# Designing an antibody Fv against formylmethanofuran dehydrogenase subunit G

The target is tungsten-containing formylmethanofuran dehydrogenase 2 subunit G, from Euryarchaeota.

Target sequence: MVKIVIHEERCHGCGNCVIACPVNACNSPNVWGGKGPEDGEDVVIKVVNGTVSVINEDLCEACMTCELACPVDAIEIKT

Starting Fv, numbered sequentially along each chain: VH: QVQLQESGPGLVKPSQTLSLTCSFSGFSSSSRYAAIGWIRQPSGKGLEWLAYIFGNGITYYNPSLKSRLTISKDTSKNQVSLKITSVTAADTAVYFCARDYYRALGYWGQGTLVTVSS VL: DIQMTQSTSSLSASVGDRVTITCRASQRYEYFLAWYQQKPGKAVKLLIYYIKILHSGVPSRFSGSGSGTDYTLTISSLQQEDFATYFCQQSLVLPPTFGQGTKLEIK

Modelled complex:
Amino acid sequence: MVKIVIHEERCHGCGNCVIACPVNACNSPNVWGGKGPEDGEDVVIKVVNGTVSVINEDLCEACMTCELACPVDAIEIKT
Amino acid sequence: QVQLQESGPGLVKPSQTLSLTCSFSGFSSSSRYAAIGWIRQPSGKGLEWLAYIFGNGITYYNPSLKSRLTISKDTSKNQVSLKITSVTAADTAVYFCARDYYRALGYWGQGTLVTVSS
Amino acid sequence: DIQMTQSTSSLSASVGDRVTITCRASQRYEYFLAWYQQKPGKAVKLLIYYIKILHSGVPSRFSGSGSGTDYTLTISSLQQEDFATYFCQQSLVLPPTFGQGTKLEIK
Repeated sequence: MVKIVIHEERCHGCGNCVIACPVNACNSPNVWGGKGPEDGEDVVIKVVNGTVSVINEDLCEACMTCELACPVDAIEIKT
Repeated sequence: QVQLQESGPGLVKPSQTLSLTCSFSGFSSSSRYAAIGWIRQPSGKGLEWLAYIFGNGITYYNPSLKSRLTISKDTSKNQVSLKITSVTAADTAVYFCARDYYRALGYWGQGTLVTVSS
Repeated sequence: DIQMTQSTSSLSASVGDRVTITCRASQRYEYFLAWYQQKPGKAVKLLIYYIKILHSGVPSRFSGSGSGTDYTLTISSLQQEDFATYFCQQSLVLPPTFGQGTKLEIK
């Protein structure tokens, strides 16, 4: 079971983790253009109101790429 | 471990359809979002990405060739196929399949040469 | 499309040399830059992904760096087996694109 932990106090909404997620990229064409996903797409994480939020935790495959992309350690994947 | 192997016709005549198959092993189809891609390299030239197919069936194509490309998969055989219609001499190249991993092509086949010639 | 340019098409060096190979993107981007090694008759090898992360089994003499538009691959002490062609690749924006390659030759 994968758990995605967001430290919202550290997050400034840059979207690096959203763009880095391979599941997001597969399911959202905008992500392959370096843009945020659209509403209703089957993405793992998305910037909502200036911070990253978990949308579909079940889709996460625990690849840890989002952790590598975050400059402020605001996202953590626990398995 | 992860292995990929291309097979193709070797020689194809102009205007025909080029068909390629990638057989792979050593990675699970349980990751629906891992991709297999096709890349080609004309002799002495650079690499050109052609297409991706993901485990969930979603496909992406190089826009410069999109109308001529079809990528498909056969999950029961661990195979991915690429077709290129209406080939010309410009399609002569070594064709590679590779697995996308963290948005990089982590594992490649050896390549198969396809020559388009009358 | 993002174009990737490797301005040096070939480079001569000796075993033991420190070598750098450069790659420039046509626009700013980050994160998804990879380096590949190609030798004749062999499968292409991923060396580095995510600008600076070594792929499994890659010797520590290889390193990557860069940001914005300018990226480098460095070999700290060149070995006989390192004579090959090296390509950079961006995969942030479709289509993923490669540099033209830099052939590293024995001096």

None of these binders has been made or tested, so all structures and binding effects are predictions.

Step 1. VH Y33S, VH R103Y and VL F32Y together are computed to be unfavorable. In the starting design, VH Y33 in CDR-H1 rests against target V23, C26 and E61. VH R103 in CDR-H3 hydrogen-bonds to the backbone of target I19 and lies against target W32, while VL F32 in CDR-L1 covers target I19 and A20. The variant cannot be placed reliably, so its contacts are unknown. Serine may be too small to replace a ring, and tyrosine may not reproduce arginine's hydrogen bond.

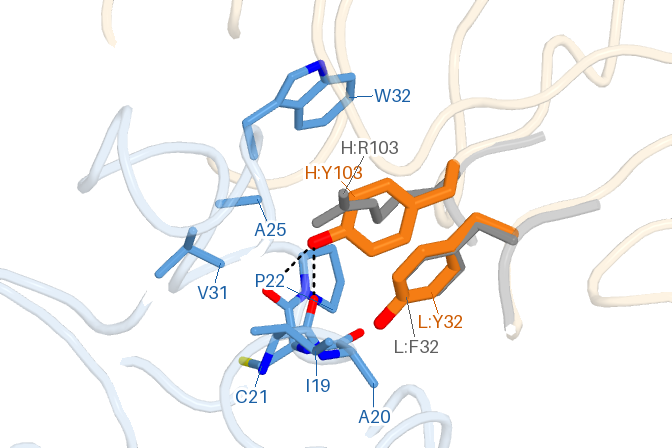
VH R103Y and VL F32Y near target I19, A20 and W32, with old side chains gray, new ones orange and target residues blue. Only one of the repeated predictions is pictured each time, with dashes for its possible hydrogen bonds; only those that persist from model to model count as bonds in the text.

Step 2. Combining VH Y60M, VL Y31H and VL V93N leaves predicted binding about the same. Methionine in CDR-H2 keeps the tyrosine's packing against target W32. Histidine in CDR-L1 still meets target N16 but loses the hydrogen bond to it. In CDR-L3, asparagine only grazes target W32, G33 and G34, where valine sat against G33, and VL Y50 also loses contact with target T65. These positions appear to tolerate some change, but the starting design remains the current lead.

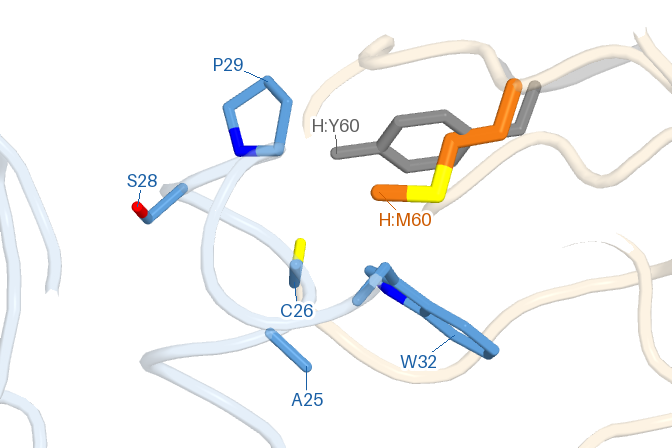
VH Y60M beside target A25, C26, P29 and W32.

Step 3. With VH S31T, VL E30D and VL Y31I, the design scores about level with the current lead. VH residue 31 gives up a faint contact with target E61, and VL D30 picks up an equally faint one with target N16. VL I31 trades the tyrosine's hydrogen bond and packing at N16 for contact with target A69. The new nonpolar contact may offset the lost polar one. Nothing is carried forward.

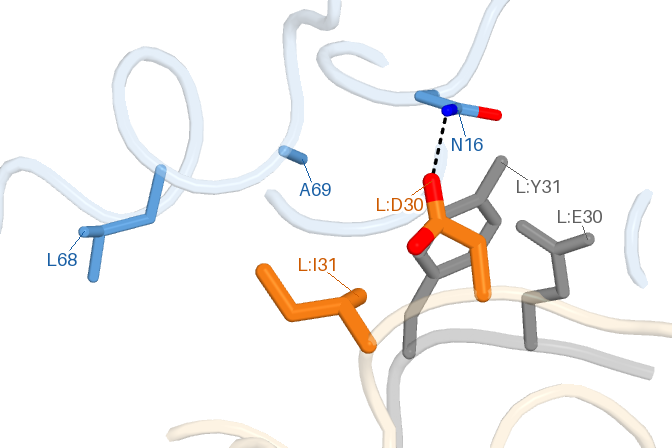
VL Y31I and VL E30D with target N16, L68 and A69.

Step 4. The predicted effect of VH Y60M, VL V93M and VL L94H is negative. In the current lead, VH Y60 and VL L94 both lie against target W32, and VL V93 meets target G33. VL L94 also forms a backbone-to-backbone hydrogen bond with W32. No dependable arrangement emerges for the variant. Since VH Y60M is tolerated in step 2, suspicion falls on the CDR-L3 pair, where a polar histidine might suit the tryptophan less well than leucine does.

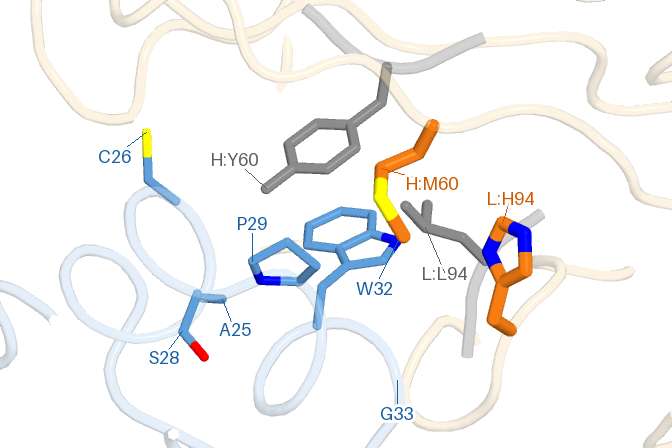
VH Y60M and VL L94H around target P29, W32 and G33.

Step 5. VH Y33R, VH F54V and VL Y50F are predicted to weaken binding. In the current lead, VH F54 in CDR-H2 covers target C26 and W32, sharing C26 with VH Y33. VL Y50 in CDR-L2 lies across target T65, L68 and A69. The substitutions remove aromatic rings from VH and a hydroxyl from VL. Lost packing around target C26 is a plausible cause, but the modelled complex is too uncertain to confirm it.

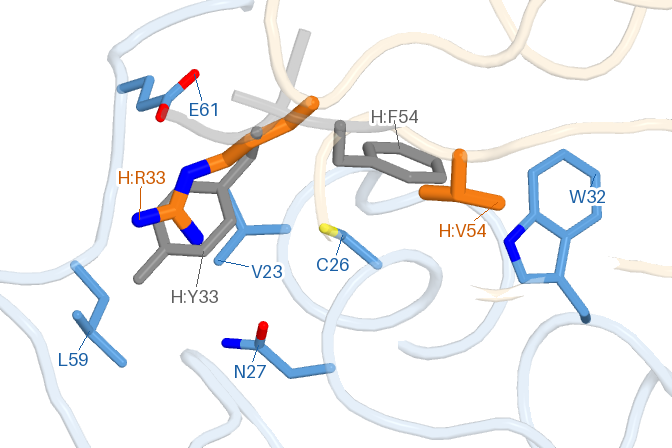
VH Y33R and VH F54V near target V23, C26, W32 and E61.

Step 6. The pair VH F54L and VL F32I scores below the current lead. The original phenylalanines cover target C26 and W32 from VH, and target I19 and A20 from VL. Where their replacements would sit is unclear. Both are still hydrophobic, which suggests that at least one site needs the reach or flat face of a ring.

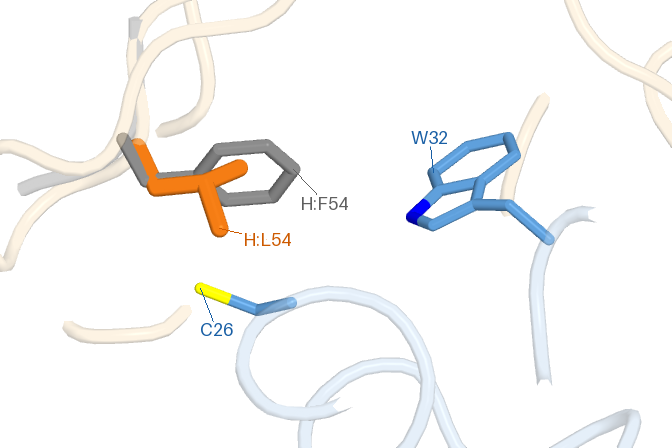
VH F54L laid onto the earlier design's pose, with target C26 and W32.

Step 7. Two CDR-H2 substitutions, VH F54H and VH I58F, have a negative predicted effect. Beforehand, VH F54 packs against target C26 and W32, while VH I58 only brushes C26. The variant yields no trustworthy contacts. Histidine keeps a ring but is smaller and more polar, which may suit this nonpolar patch poorly. The added bulk at VH position 58 could equally be responsible.

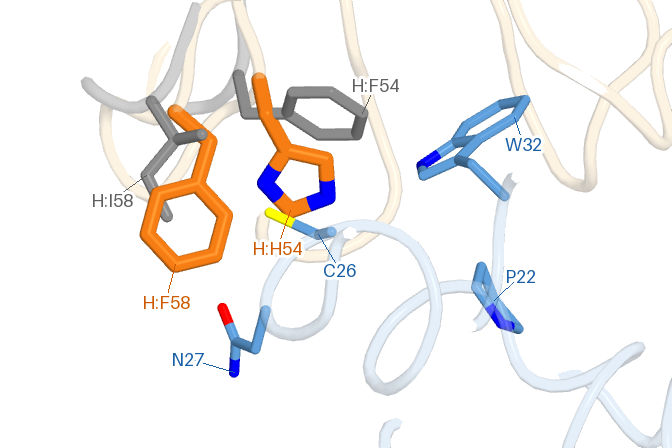
VH F54H and VH I58F overlaid on the earlier pose, near target P22, C26, N27 and W32.

Step 8. A variant carrying VH R32K, VH Y33K and VH F54V is computed to be unfavorable. VH R32 has only a glancing contact with target E61 to lose, whereas VH Y33 and F54 provide packing around target C26. The variant's position on the target is unresolved. As in step 5, a positive charge near target E61 does not appear to make up for the missing rings.

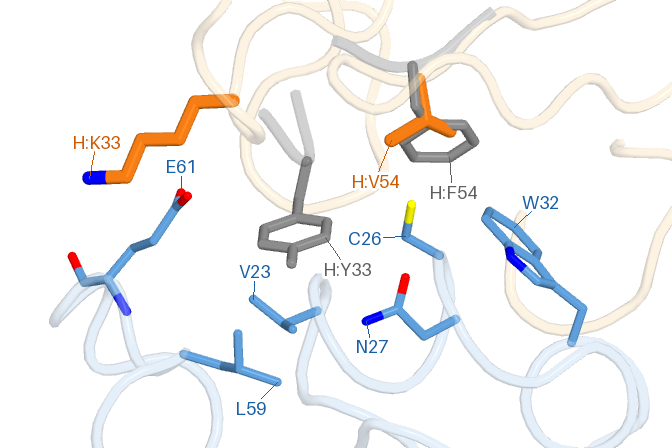
VH Y33K and VH F54V placed on the earlier pose, with target V23, C26, W32 and E61.

Step 9. VH Y33E with VH R103I is predicted to weaken binding. With no reliable model of this complex, the old contacts are the only guide. Glutamate would put a negative charge where the tyrosine meets target E61, which is also acidic. Isoleucine cannot donate arginine's side-chain hydrogen bond to the target I19 backbone, and it has less reach toward target W32. Either change could account for the result.

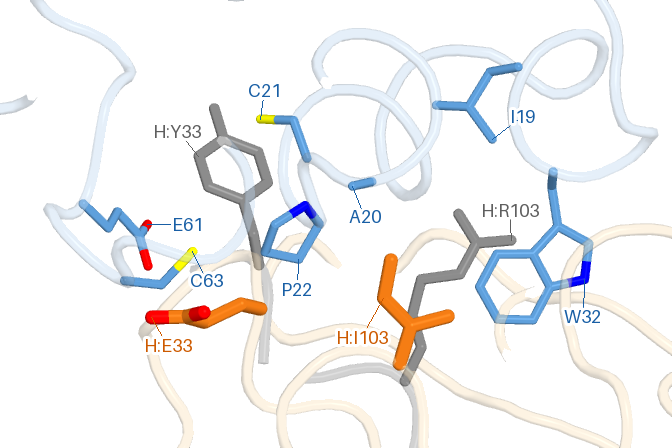
VH Y33E and VH R103I among target I19, W32, E61 and C63.

Step 10. For VH Y33L plus VH Y60N, the predicted effect is negative. These tyrosines cover target V23, C26 and E61 from CDR-H1, and target W32 from CDR-H2. The new contacts cannot be determined. Leucine lacks the broad face of a ring, and asparagine offers less nonpolar surface than the methionine tolerated in step 2, so packing may suffer at either site.

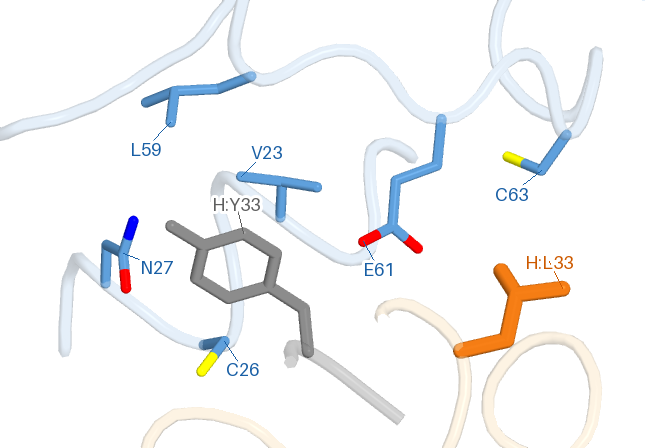
VH Y33L superimposed on the earlier pose, beside target V23, C26 and E61.

Step 11. VH S31T and VL Y31I make little difference to predicted binding. The threonine again has no steady contact, while VL I31 packs against both target N16 and A69, without the tyrosine's hydrogen bond. Elsewhere, VH R32 gains a salt bridge with target E61, and VH Y33 and Y102 reach target P22. Extra modelled contacts evidently need not improve a design, and the starting sequence stays the current lead.

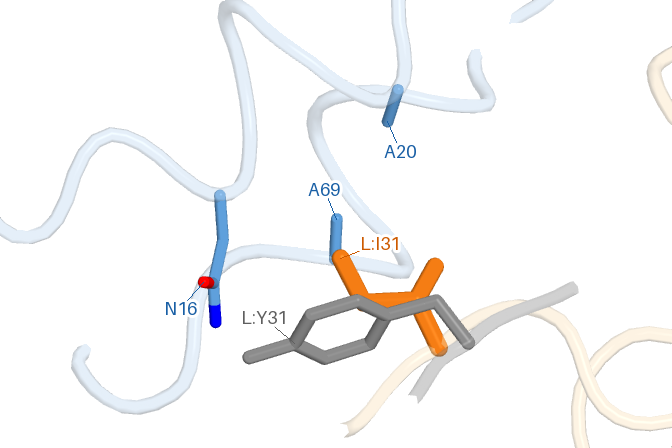
VL Y31I next to target N16, A20 and A69.

Step 12. The combination of VH I58R, VL E30S and VL Y31I scores far above the current lead. Where isoleucine only skimmed target C26, VH R58 packs against it and hydrogen-bonds to its backbone, a role suited to arginine's length and donor groups. VL I31 again exchanges the hydrogen bond to target N16 for packing on N16 and A69, and VL residue 30 has no steady contact before or after. VH Y33 gains target P22 and VL I53 gains target L68, while VH Y102 loses target C63 and VL Y50 loses target T65. Since earlier variants with VL Y31I are neutral, the other substitutions probably contribute, but neither is isolated. All three are carried forward.

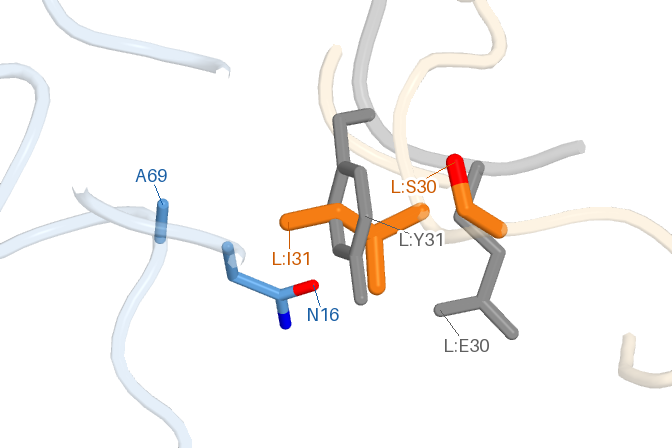
VL Y31I and VL E30S with target N16 and A69.

Step 13. VL I53N in CDR-L2 and VL P96L in CDR-L3 are predicted to strengthen binding. Asparagine retains only a trace of the isoleucine's contact with target L68, and leucine just reaches target W32, where proline had no steady contact. Elsewhere, hydrogen bonds to the target backbone appear from VH R58 to N27, VH Y102 to C63 and VL Y50 to T65, while VH F54 leaves target W32. The benefit may therefore be indirect, through a shift in how the loops settle. Both substitutions join the current lead.

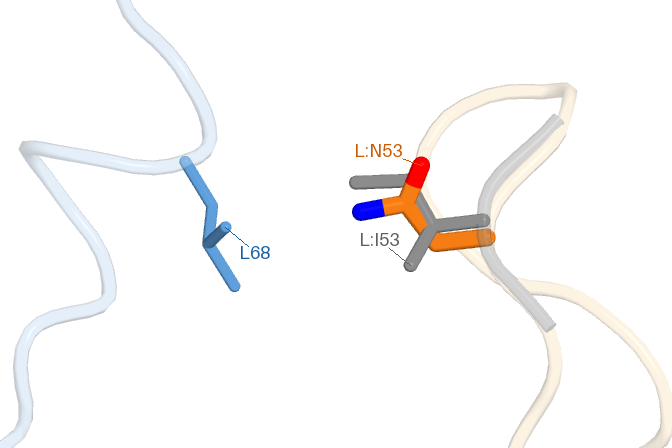
VL I53N beside target L68.

Step 14. Introducing VH S31I and VH R58V is computed to be roughly neutral. VH residue 31 loses its light touch on target E61. Valine keeps contact with target C26 but gives up arginine's packing on target N27 and P29 and its hydrogen bond to the N27 backbone. Arginine thus seems dispensable in this setting, which cautions against crediting it alone for step 12. The current lead is unchanged.

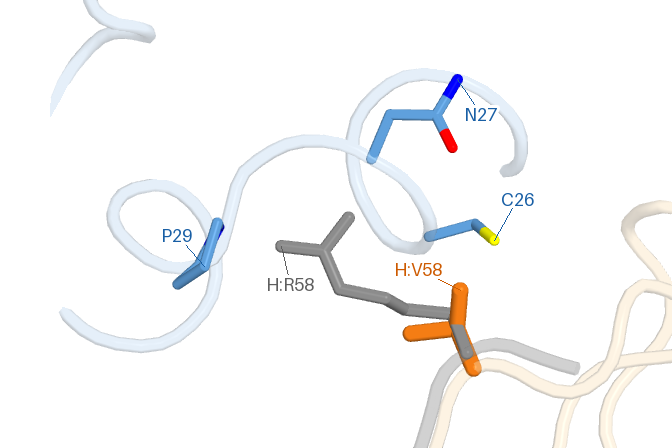
VH R58V near target C26, N27 and P29.

Step 15. The predicted effect of VH A104S with VL V93E is positive. VH residue 104, in CDR-H3, makes no steady target contact in either form, and VL E93 lies against target W32 and G33 just as the valine does. The hydrogen bonds from VH R58 to target N27 and from VH Y102 to target C63 disappear. The contacts do not explain this gain. Both substitutions are kept.

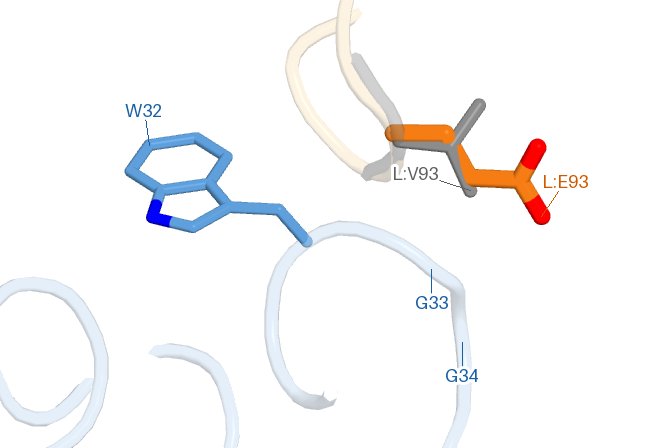
VL V93E alongside target W32, G33 and G34.

Step 16. VH G55I and VH D100E score about the same as the current lead. Neither original residue has a steady target contact. The longer glutamate in CDR-H3 now reaches target W32, and isoleucine in CDR-H2 grazes target C26. VH F54 regains W32, and VH N56 packs against C26 and bonds to its backbone. In exchange, VH R58 loses its packing on C26, and VH Y60 loses its hydrogen bonds to the target A25 and C26 backbone. The gains and losses may cancel, and neither substitution is kept.

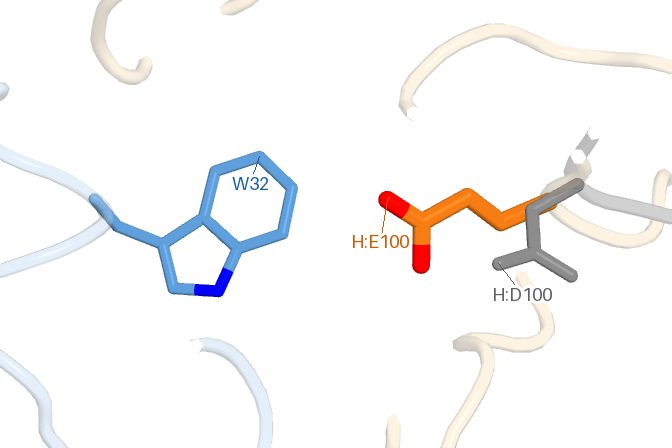
VH D100E beside target W32.

The best design overall comes from step 15. It carries VH I58R and A104S with VL E30S, Y31I, I53N, V93E and P96L. Its predicted binding is far better than that of the start, and its interface is modelled with confidence.

Final Fv: VH: QVQLQESGPGLVKPSQTLSLTCSFSGFSSSSRYAAIGWIRQPSGKGLEWLAYIFGNGRTYYNPSLKSRLTISKDTSKNQVSLKITSVTAADTAVYFCARDYYRSLGYWGQGTLVTVSS VL: DIQMTQSTSSLSASVGDRVTITCRASQRYSIFLAWYQQKPGKAVKLLIYYIKNLHSGVPSRFSGSGSGTDYTLTISSLQQEDFATYFCQQSLELPLTFGQGTKLEIK

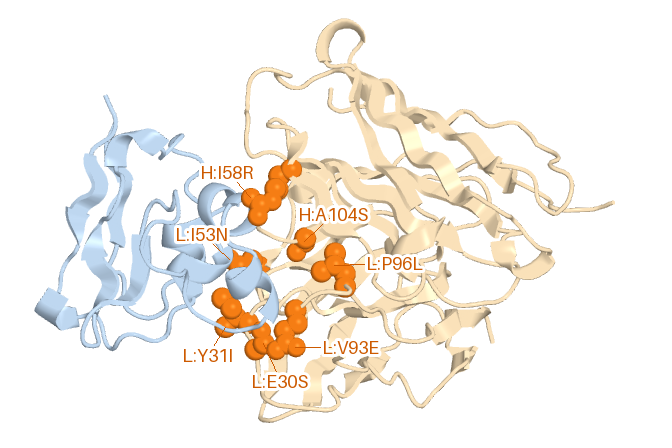
The final complex, with the target pale blue, the binder pale orange and side chains that differ from the start as orange spheres.

The predictions favor a binder that surrounds target W32 with large side chains: VH Y52, Y60 and R103, and VL E93 and L94. They also favor aromatic rings on the neighboring helical surface, with VH Y33 over target P22, V23, C26 and E61, VH F54 over target A25 and C26, and VL F32 over target N16, I19 and A20. VH Y102 and VL I31, Y49 and Y50 cover the patch formed by target T65, L68 and A69.

The modelled hydrogen bonds go mostly to the target's backbone, from VH R58, Y60 and R103, VL Y50 and the main chain of VL L94. Long side chains with donor groups fit this pattern, although VH positions 58 and 60 also tolerate valine and methionine, respectively. VL positions 31 and 93 accept varied chemistry too.

The predictions argue against replacing VH Y33, F54 or R103, or VL F32 or L94. Every variant that alters one of them scores below the current lead, though always with other substitutions present. They favor keeping this aromatic core, with its arginine and leucine, and varying the positions around it.